Biochemist: Which surface does this minibinder cover on its target, a bacterial SET domain-containing protein?

The target sequence: MYAVETIEPGEIVEAHEEQPHVLVSESHVRQNWNAEQQRWFSEYAYPLTDEIFVSWSQDPEHWKPINHSCDPNSWLEGLNLVARRQIRAGEEITIDYGTFYNELMADFACACDSPECRMTIRGTDYMEPFMERYGDHVSDYVRTRRLLVRSQAVM

The 91-residue starting binder: SGRRAILEGDGESFEDSLEDLQADFEEAKEVAKTDKKQALLMLFEVYQLSLENINALNYAGNPEYDKVLEQHEELYDEAGEVIEEVKEALQ

A model of the two together, with the target as the first chain:
């Protein structure tokens, strides 16, 4: 996805309701989806809970993914994608997948050319200390899981 | 905000999760009788996971889930109250 015009910090890049999606249970996907659909799930779905996921349209006419960067120009504000910094017209829109992924999501190689590139993007990244750079700009799911880890460390 | 997502599969996952969290809540209250610090860990988990389900149910925005949403909200509120009671008892 590429910017058509310059987008300023804090402006909405993509509102959550602009794209067709469904909620699916992970067990439903395992039991009923074919191998291609399950691969799509592992690459592009994201958790609301450990069982309930958002799944986007697999039809390229209806949805195209926002690509990962380890130095993203966009991040989450509630359910919306907003500009983290200025995005010029023609610039690719990017998000760090660690801000909404979990362990059911496929690992992949990253070549974003950032000095901060971690080379391999993992479904477990949301637990890592480097995620502190994003503050509250993570999904509700990721926020909950990080809070639970911190509570165990204090006790 | 009025977006409605359709759940594919059996529609009982939120109800199953509620039952598990309610059982965990009752266990945490029992543990609080003998190990208040462990009970706080268990209660905080119930508190946070019920909130996670509340957030997911609000994302769905489907009136079919209104009852299970209310039950999660009740559990969230009750867990929060018990957390404060146990914290006060530890002072």
């Amino acid at each position: 996805m590429y910017a058509v015009e310059t987008i300023e910090p804090g402006e909405i890049v993509e509102a959550h309701e602009e794209q067709p999606h469904v909620l699916v249970s992970e067990s439903h996907v395992r039991q009923n989806w074919n191998a291609e659909q399950q691969r799509w799930f592992s690459e592009y779905a994201y958790p609301l809970t450990d069982e309930i996921f958002v799944s986007w349209s697999q039809d390229p006419e209806h949805w195209k993914p926002i690509n990962h960067s380890c130095d993203p120009n966009s991040w989450l504000e509630g359910l919306n994608l907003v500009a983290r910094r200025q995005i010029r017209a023609g610039e690719e829109i990017t998000i760090d997948y660690g801000t909404f992924y979990n362990e059911l999501m496929a690992d992949f190689a990253c070549a974003c050319d950032s000095p901060e590139c971690r080379m391999t993007i993992r479904g477990t990244d949301y637990m890592e200390p480097f995620m502190e750079r994003y503050g509250d700009h993570v999904s509700d799911y990721v926020r909950t899981r990080r809070l639970l880890v911190r509570s165990q460390a204090v006790m | 905000s009025g977006r409605r997502a359709i759940l594919e599969g059996d529609g009982e996952s939120f109800e199953d999760s509620l039952e598990d969290l309610q059982a965990d809540f009752e266990e945490a209250k029992e543990v609080a009788k003998t190990d208040k610090k462990q009970a706080l860990l268990m209660l905080f988990e119930v508190y946070q996971l019920s909130l996670e389900n509340i957030n997911a149910l609000n994302y769905a925005g489907n009136p079919e889930y209104d009852k299970v949403l209310e039950q999660h909200e009740e559990l969230y509120d009750e867990a929060g109250e018990v957390i404060e009671e146990v914290k006060e008892a530890l002072q």

Structural biologist: It covers the target strand around L23, the region from L48 to V54, and the helix beginning near D140. The binder's first strand pairs with that target strand, while its second helix lies across the rest. All structures and effects here are computed predictions of the interface, not measurements.

Biochemist: What happens with E8→Q + E52→K in the binder?

Structural biologist: E8 touches target V22 and pairs backbones with L23, while E52 meets target T49 and Y141 and forms a salt bridge with R145. The mutant ranks far worse, with no reliable placement. Lysine may repel that arginine, though the two mutations aren't separated.

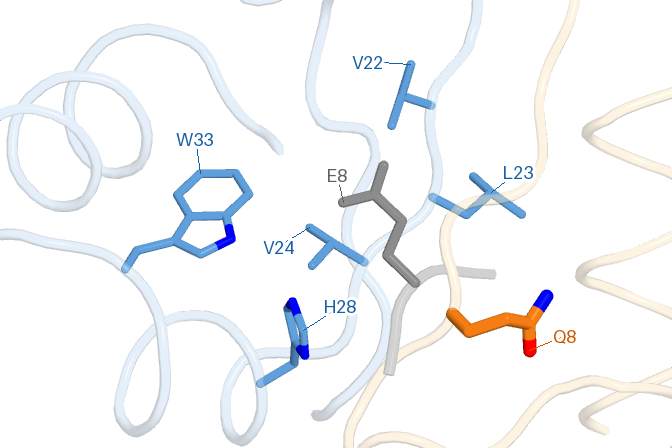
E8→Q near target V22, L23 and V24, with the old side chain gray, the new one orange and target residues blue. The close-ups each come from a single predicted structure, whose polar contacts are dashed; the text follows the consensus of the predictions, so the two can differ.

Biochemist: And L7→S + L40→T?

Structural biologist: Strand residue L7 rests against target L23 and V24; L40, in the second helix, grazes target M155. Computed binding drops sharply, and no dependable pose emerges. Replacing leucines with small polar residues could weaken the interface or the binder's own fold.

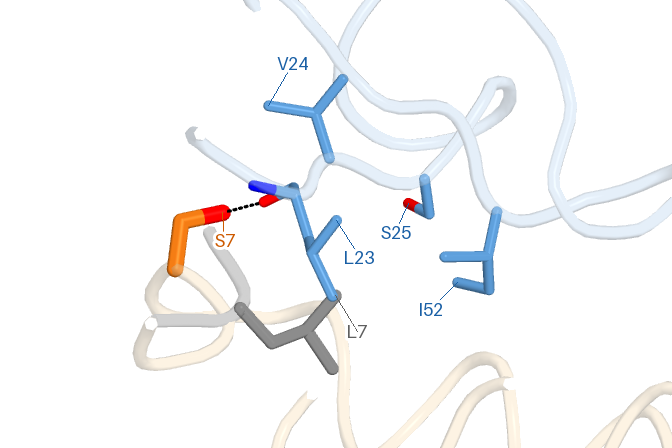
L7→S beside target L23, V24, S25 and I52.

Biochemist: What about Q71→K?

Structural biologist: Q71 sits in the third helix, without lasting target contact. The mutant ranks better and becomes the current lead. Lysine makes no steady contact either, so the contacts don't explain the gain.

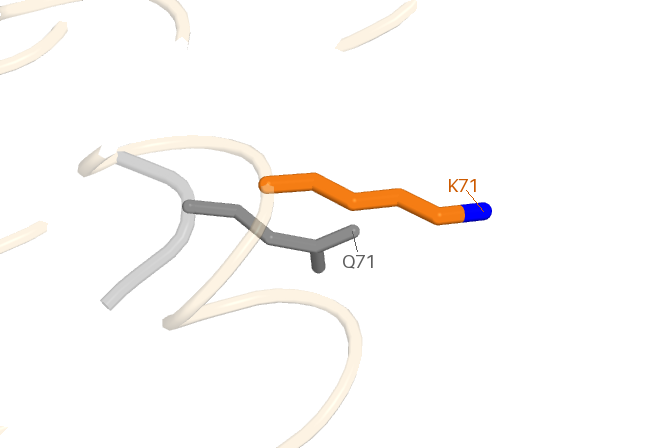
Q71→K, with no target residue near enough to draw.

Biochemist: Building on that, D10→L + N53→H?

Structural biologist: Loop residue D10 brushes target Q31, and N53, in the second helix, brushes target T49. This is expected to be a weaker binder. It adopts another pose, with L10 against target V22, V24 and W33, and H53 against target I52. The new side chains may favor an arrangement that fits less well overall.

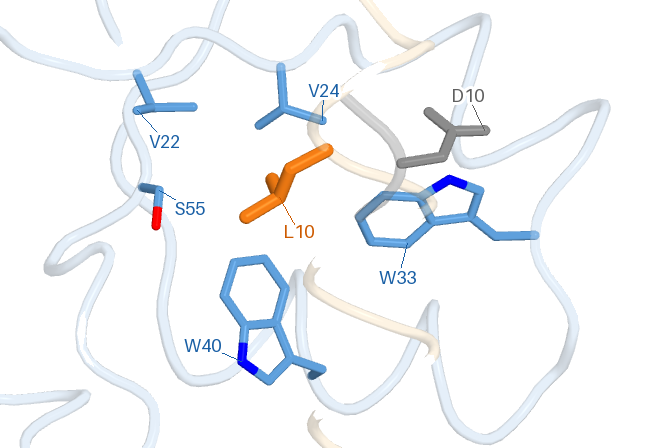
D10→L near target V22, V24 and W33, with the old binder overlaid on the new pose.

Biochemist: How does L41→K + Q48→Y fare?

Structural biologist: Both lie in the second helix, L41 against target M155 and Q48 against target L148. The pair is predicted to destabilize the complex greatly. The binder's position becomes uncertain, perhaps from the added charge or bulk.

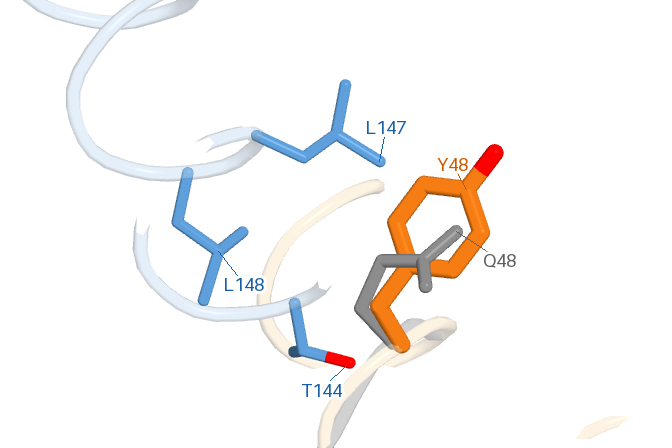
Q48→Y from the double mutant, overlaid on the earlier pose near target T144, L147 and L148.

Biochemist: And Q48→Y alone?

Structural biologist: Replacing only that glutamine beside target L148 also ranks far worse, again without a convincing pose. Tyrosine is enough to cause the loss in this background, possibly because its ring is hard to accommodate.

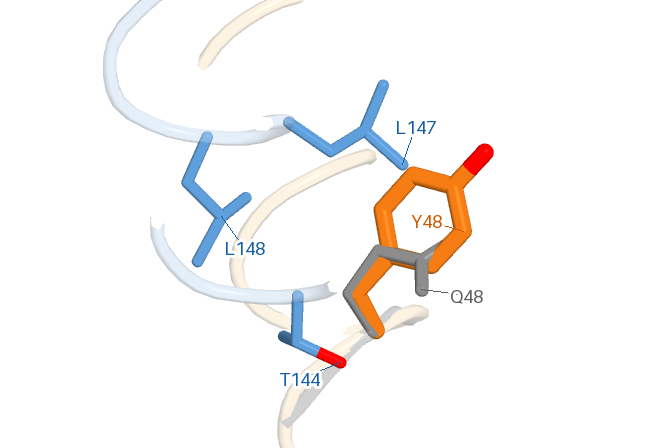
Q48→Y alone, overlaid on the earlier pose near target T144, L147 and L148.

Biochemist: What does L41→K + F44→Y do?

Structural biologist: L41 touches target M155, and F44, a turn along, touches target L147, L148 and S151. Computed binding goes down. K41 retains target M155 and adds a backbone hydrogen bond with Q152, while Y44 meets target S151 and M155. Binder L40 and L51 gain contacts, but positions 44, 45 and 49 lose their packing against target L148, and binder E52 nears the like-charged target D50. Those costs probably outweigh the gains.

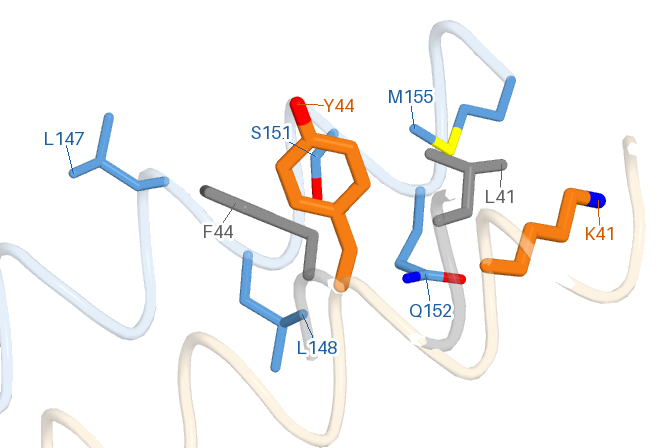
L41→K + F44→Y beside target L147, L148, S151, Q152 and M155.

Biochemist: How about Q48→Y + N53→H?

Structural biologist: Q48 leans on target L148, and N53 only skims target T49. The mutant is expected to be a stronger binder, so both mutations join the current lead. Y48 lies along target T144, L147 and L148 and hydrogen-bonds to S151, while H53 settles against target T49. Binder L40, L41 and L51 gain contacts on the target helix as F44 and E45 lose some. Since tyrosine alone ranks far worse, histidine may help seat the helix so that the ring fits.

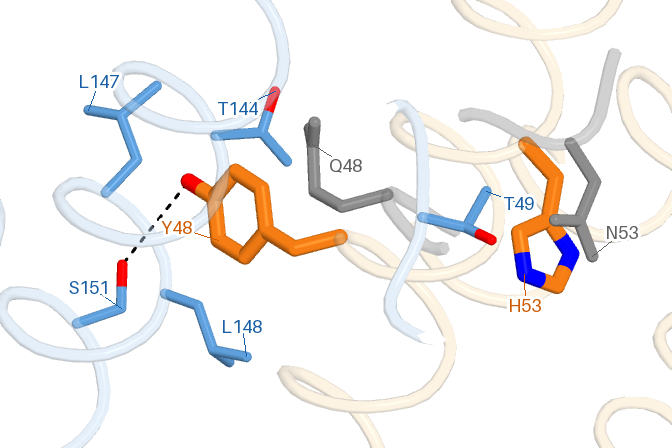
Q48→Y + N53→H with target T49, T144, L147, L148 and S151.

Biochemist: What about L41→K by itself now?

Structural biologist: L41 contacts target Q152 and M155, with a backbone hydrogen bond to the former. The mutant ranks worse. In a changed pose, K41 forms a salt bridge with target D50 and touches L148. That attraction may draw the binder out of a better arrangement.

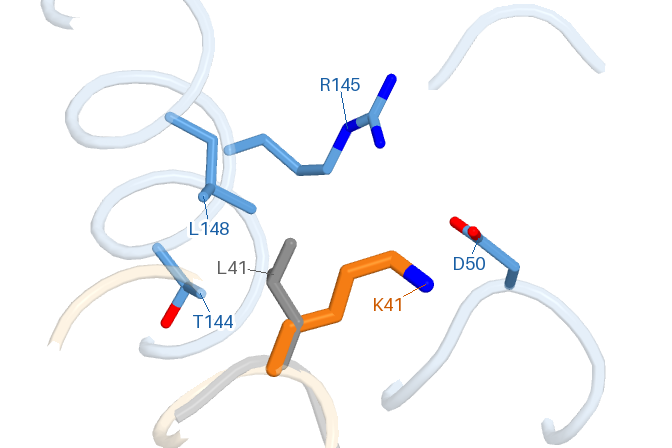
L41→K near target D50 and L148, with the old binder overlaid on the new pose.

Biochemist: And K37→Y + E45→M?

Structural biologist: On the second helix, K37 meets target M155, while E45 just reaches target L148 and Q152. Computed binding falls steeply, leaving no trustworthy placement. These peripheral sites may suit charged residues, but there are no new contacts to judge by.

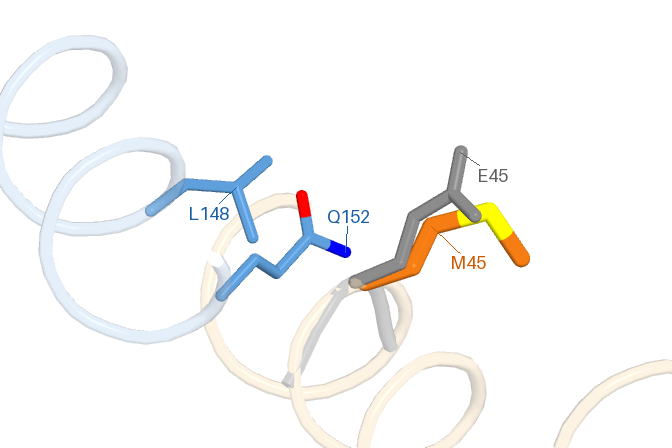
E45→M overlaid on the earlier pose near target L148 and Q152.

Biochemist: What comes of L41→M + E45→P?

Structural biologist: L41 sits against target Q152 and M155, and E45 has only glancing contact nearby. The mutant is expected to be a much weaker binder, and its pose is unresolved. Proline lacks the backbone hydrogen-bond donor a helix needs, making it the likelier cause, although methionine may contribute.

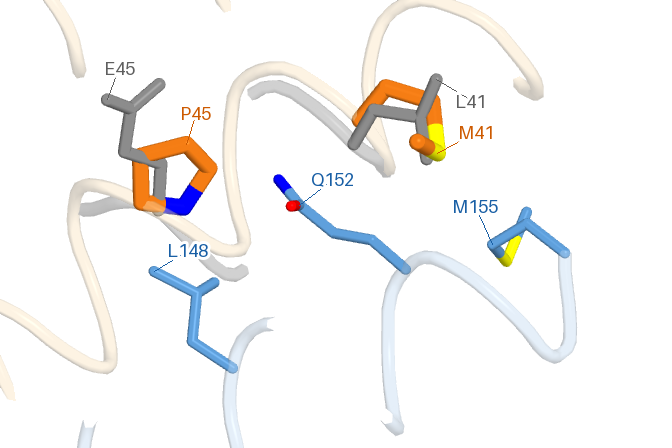
L41→M + E45→P overlaid on the earlier pose near target L148, Q152 and M155.

Biochemist: And R4→K + Y48→F?

Structural biologist: Loop residue R4 has no persistent partner, whereas Y48 lies on the target helix and hydrogen-bonds to its S151. This ranks far worse. K4 stays unengaged, F48 instead meets target L48 and L79, and binder K37 loses target M155. Without its hydroxyl, the ring may prefer that greasier patch, though its effect isn't isolated.

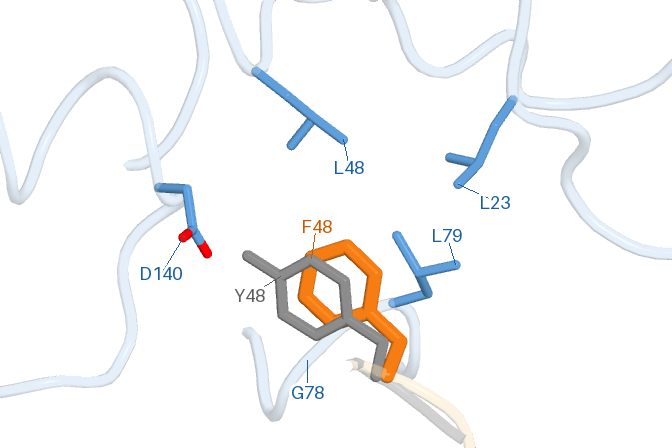
Y48→F near target L48 and L79, with the old binder overlaid on the new pose.

Biochemist: What about E8→Q + A56→Y?

Structural biologist: E8 pairs backbones with target L23, and A56, in the second helix, nestles against target L48. The prediction is a strongly destabilized complex with no clear docking position. Tyrosine may crowd alanine's space, but E8→Q also appears in an earlier large loss, so either could be responsible.

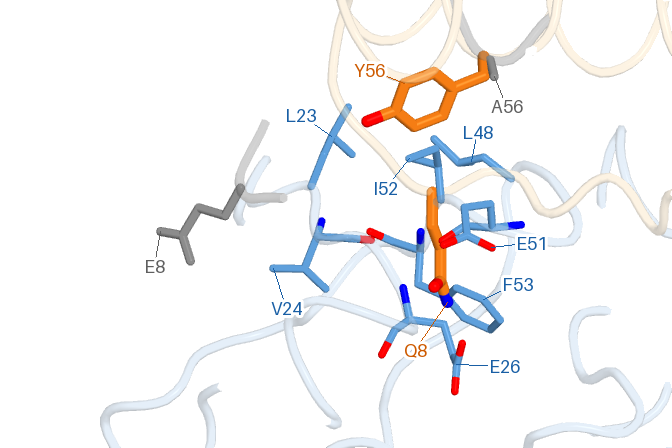
E8→Q + A56→Y overlaid on the earlier pose near target L23, V24 and L48.

Biochemist: How does D10→L + L41→K compare?

Structural biologist: D10 has no steady partner here, and L41 touches target Q152 and M155. Computed binding goes up, making this the current lead. L10 packs against target L23, V24, S25 and I52, while K41 preserves the old leucine's contacts. Binder L49 regains target L148, and binder K37 loses target M155. Because L41→K alone ranks worse on the same background, the gain probably comes from burying L10. Context matters, however, given the earlier loss with D10→L + N53→H.

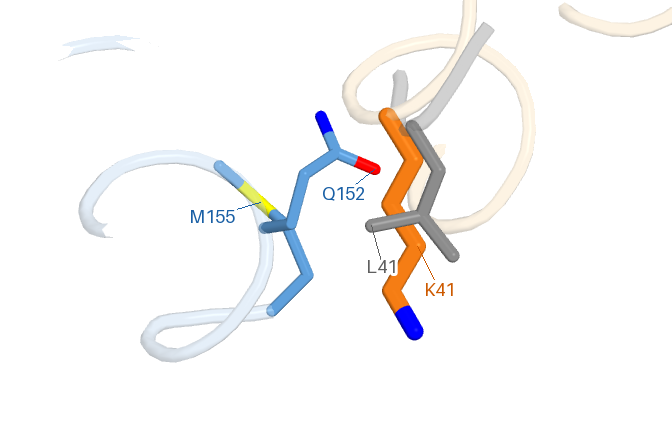
L41→K beside target Q152 and M155.

Biochemist: And S13→T?

Structural biologist: S13, in the first helix, lightly touches target E51 and I52. Computed binding is essentially unchanged, so the current lead stays. Threonine engages both more fully, but binder L7 loses target L23 and binder L10 loses target S25, plausibly an even trade.

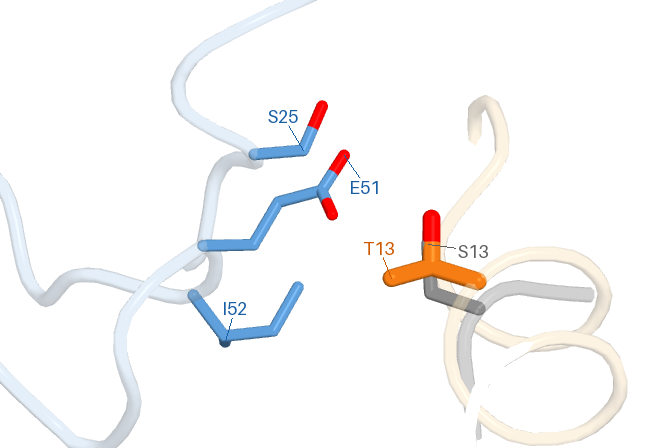
S13→T near target S25, E51 and I52.

Biochemist: What happens with R3→E + I6→E?

Structural biologist: Loop residue R3 rests on target Q19, and I6 pairs backbones with target L23. The mutant ranks far worse. The pose changes, and neither glutamate holds a target contact. Added negative charge and the loss of a strand-favoring isoleucine may undo the pairing.

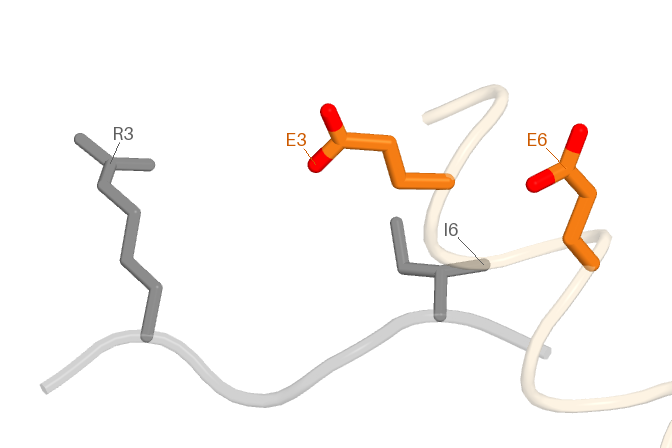
R3→E + I6→E, with the old binder overlaid on the new pose and no target residue near enough to draw.

Biochemist: Which design is best overall?

Structural biologist: The one carrying D10→L + L41→K + Q48→Y + N53→H + Q71→K. It ranks far better than the start and has a confidently predicted interface.

Its sequence: SGRRAILEGLGESFEDSLEDLQADFEEAKEVAKTDKKQALKMLFEVYYLSLEHINALNYAGNPEYDKVLEKHEELYDEAGEVIEEVKEALQ

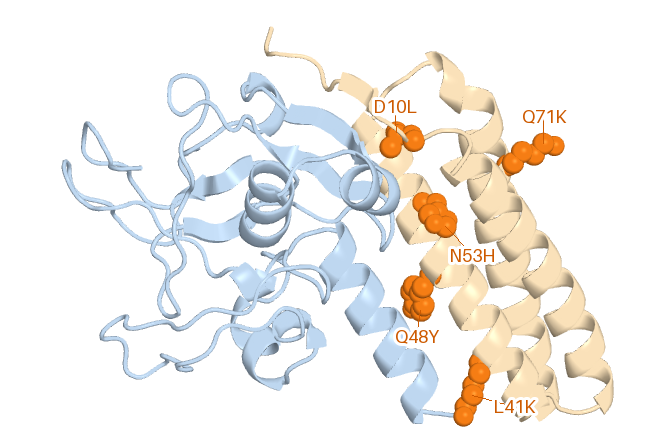
The whole final complex, with the target pale blue, the binder pale orange and side chains that differ from the start as orange spheres.

Biochemist: So what does this target want from a binder?

Structural biologist: The predictions favor a strand whose positions 6 and 8 pair backbones with target L23, supported by hydrophobic L7, L10 and F14 around target L23 and I52. On the binder's second helix, they favor aromatic F44 and Y48 against the target helix, with Y48 accompanied by H53 at target T49. They also retain acidic E52 opposite target R145, small A56 against target L48, and Y59 hydrogen-bonded to target H16, though none of these is varied alone.

They argue against proline within that helix, a positive charge facing target R145, bulk at position 56, and polar replacements for the strand's hydrophobic residues, each inferred from paired mutations. Above all, they favor judging mutations together, since a side chain that lowers computed binding alone can belong to the best combination.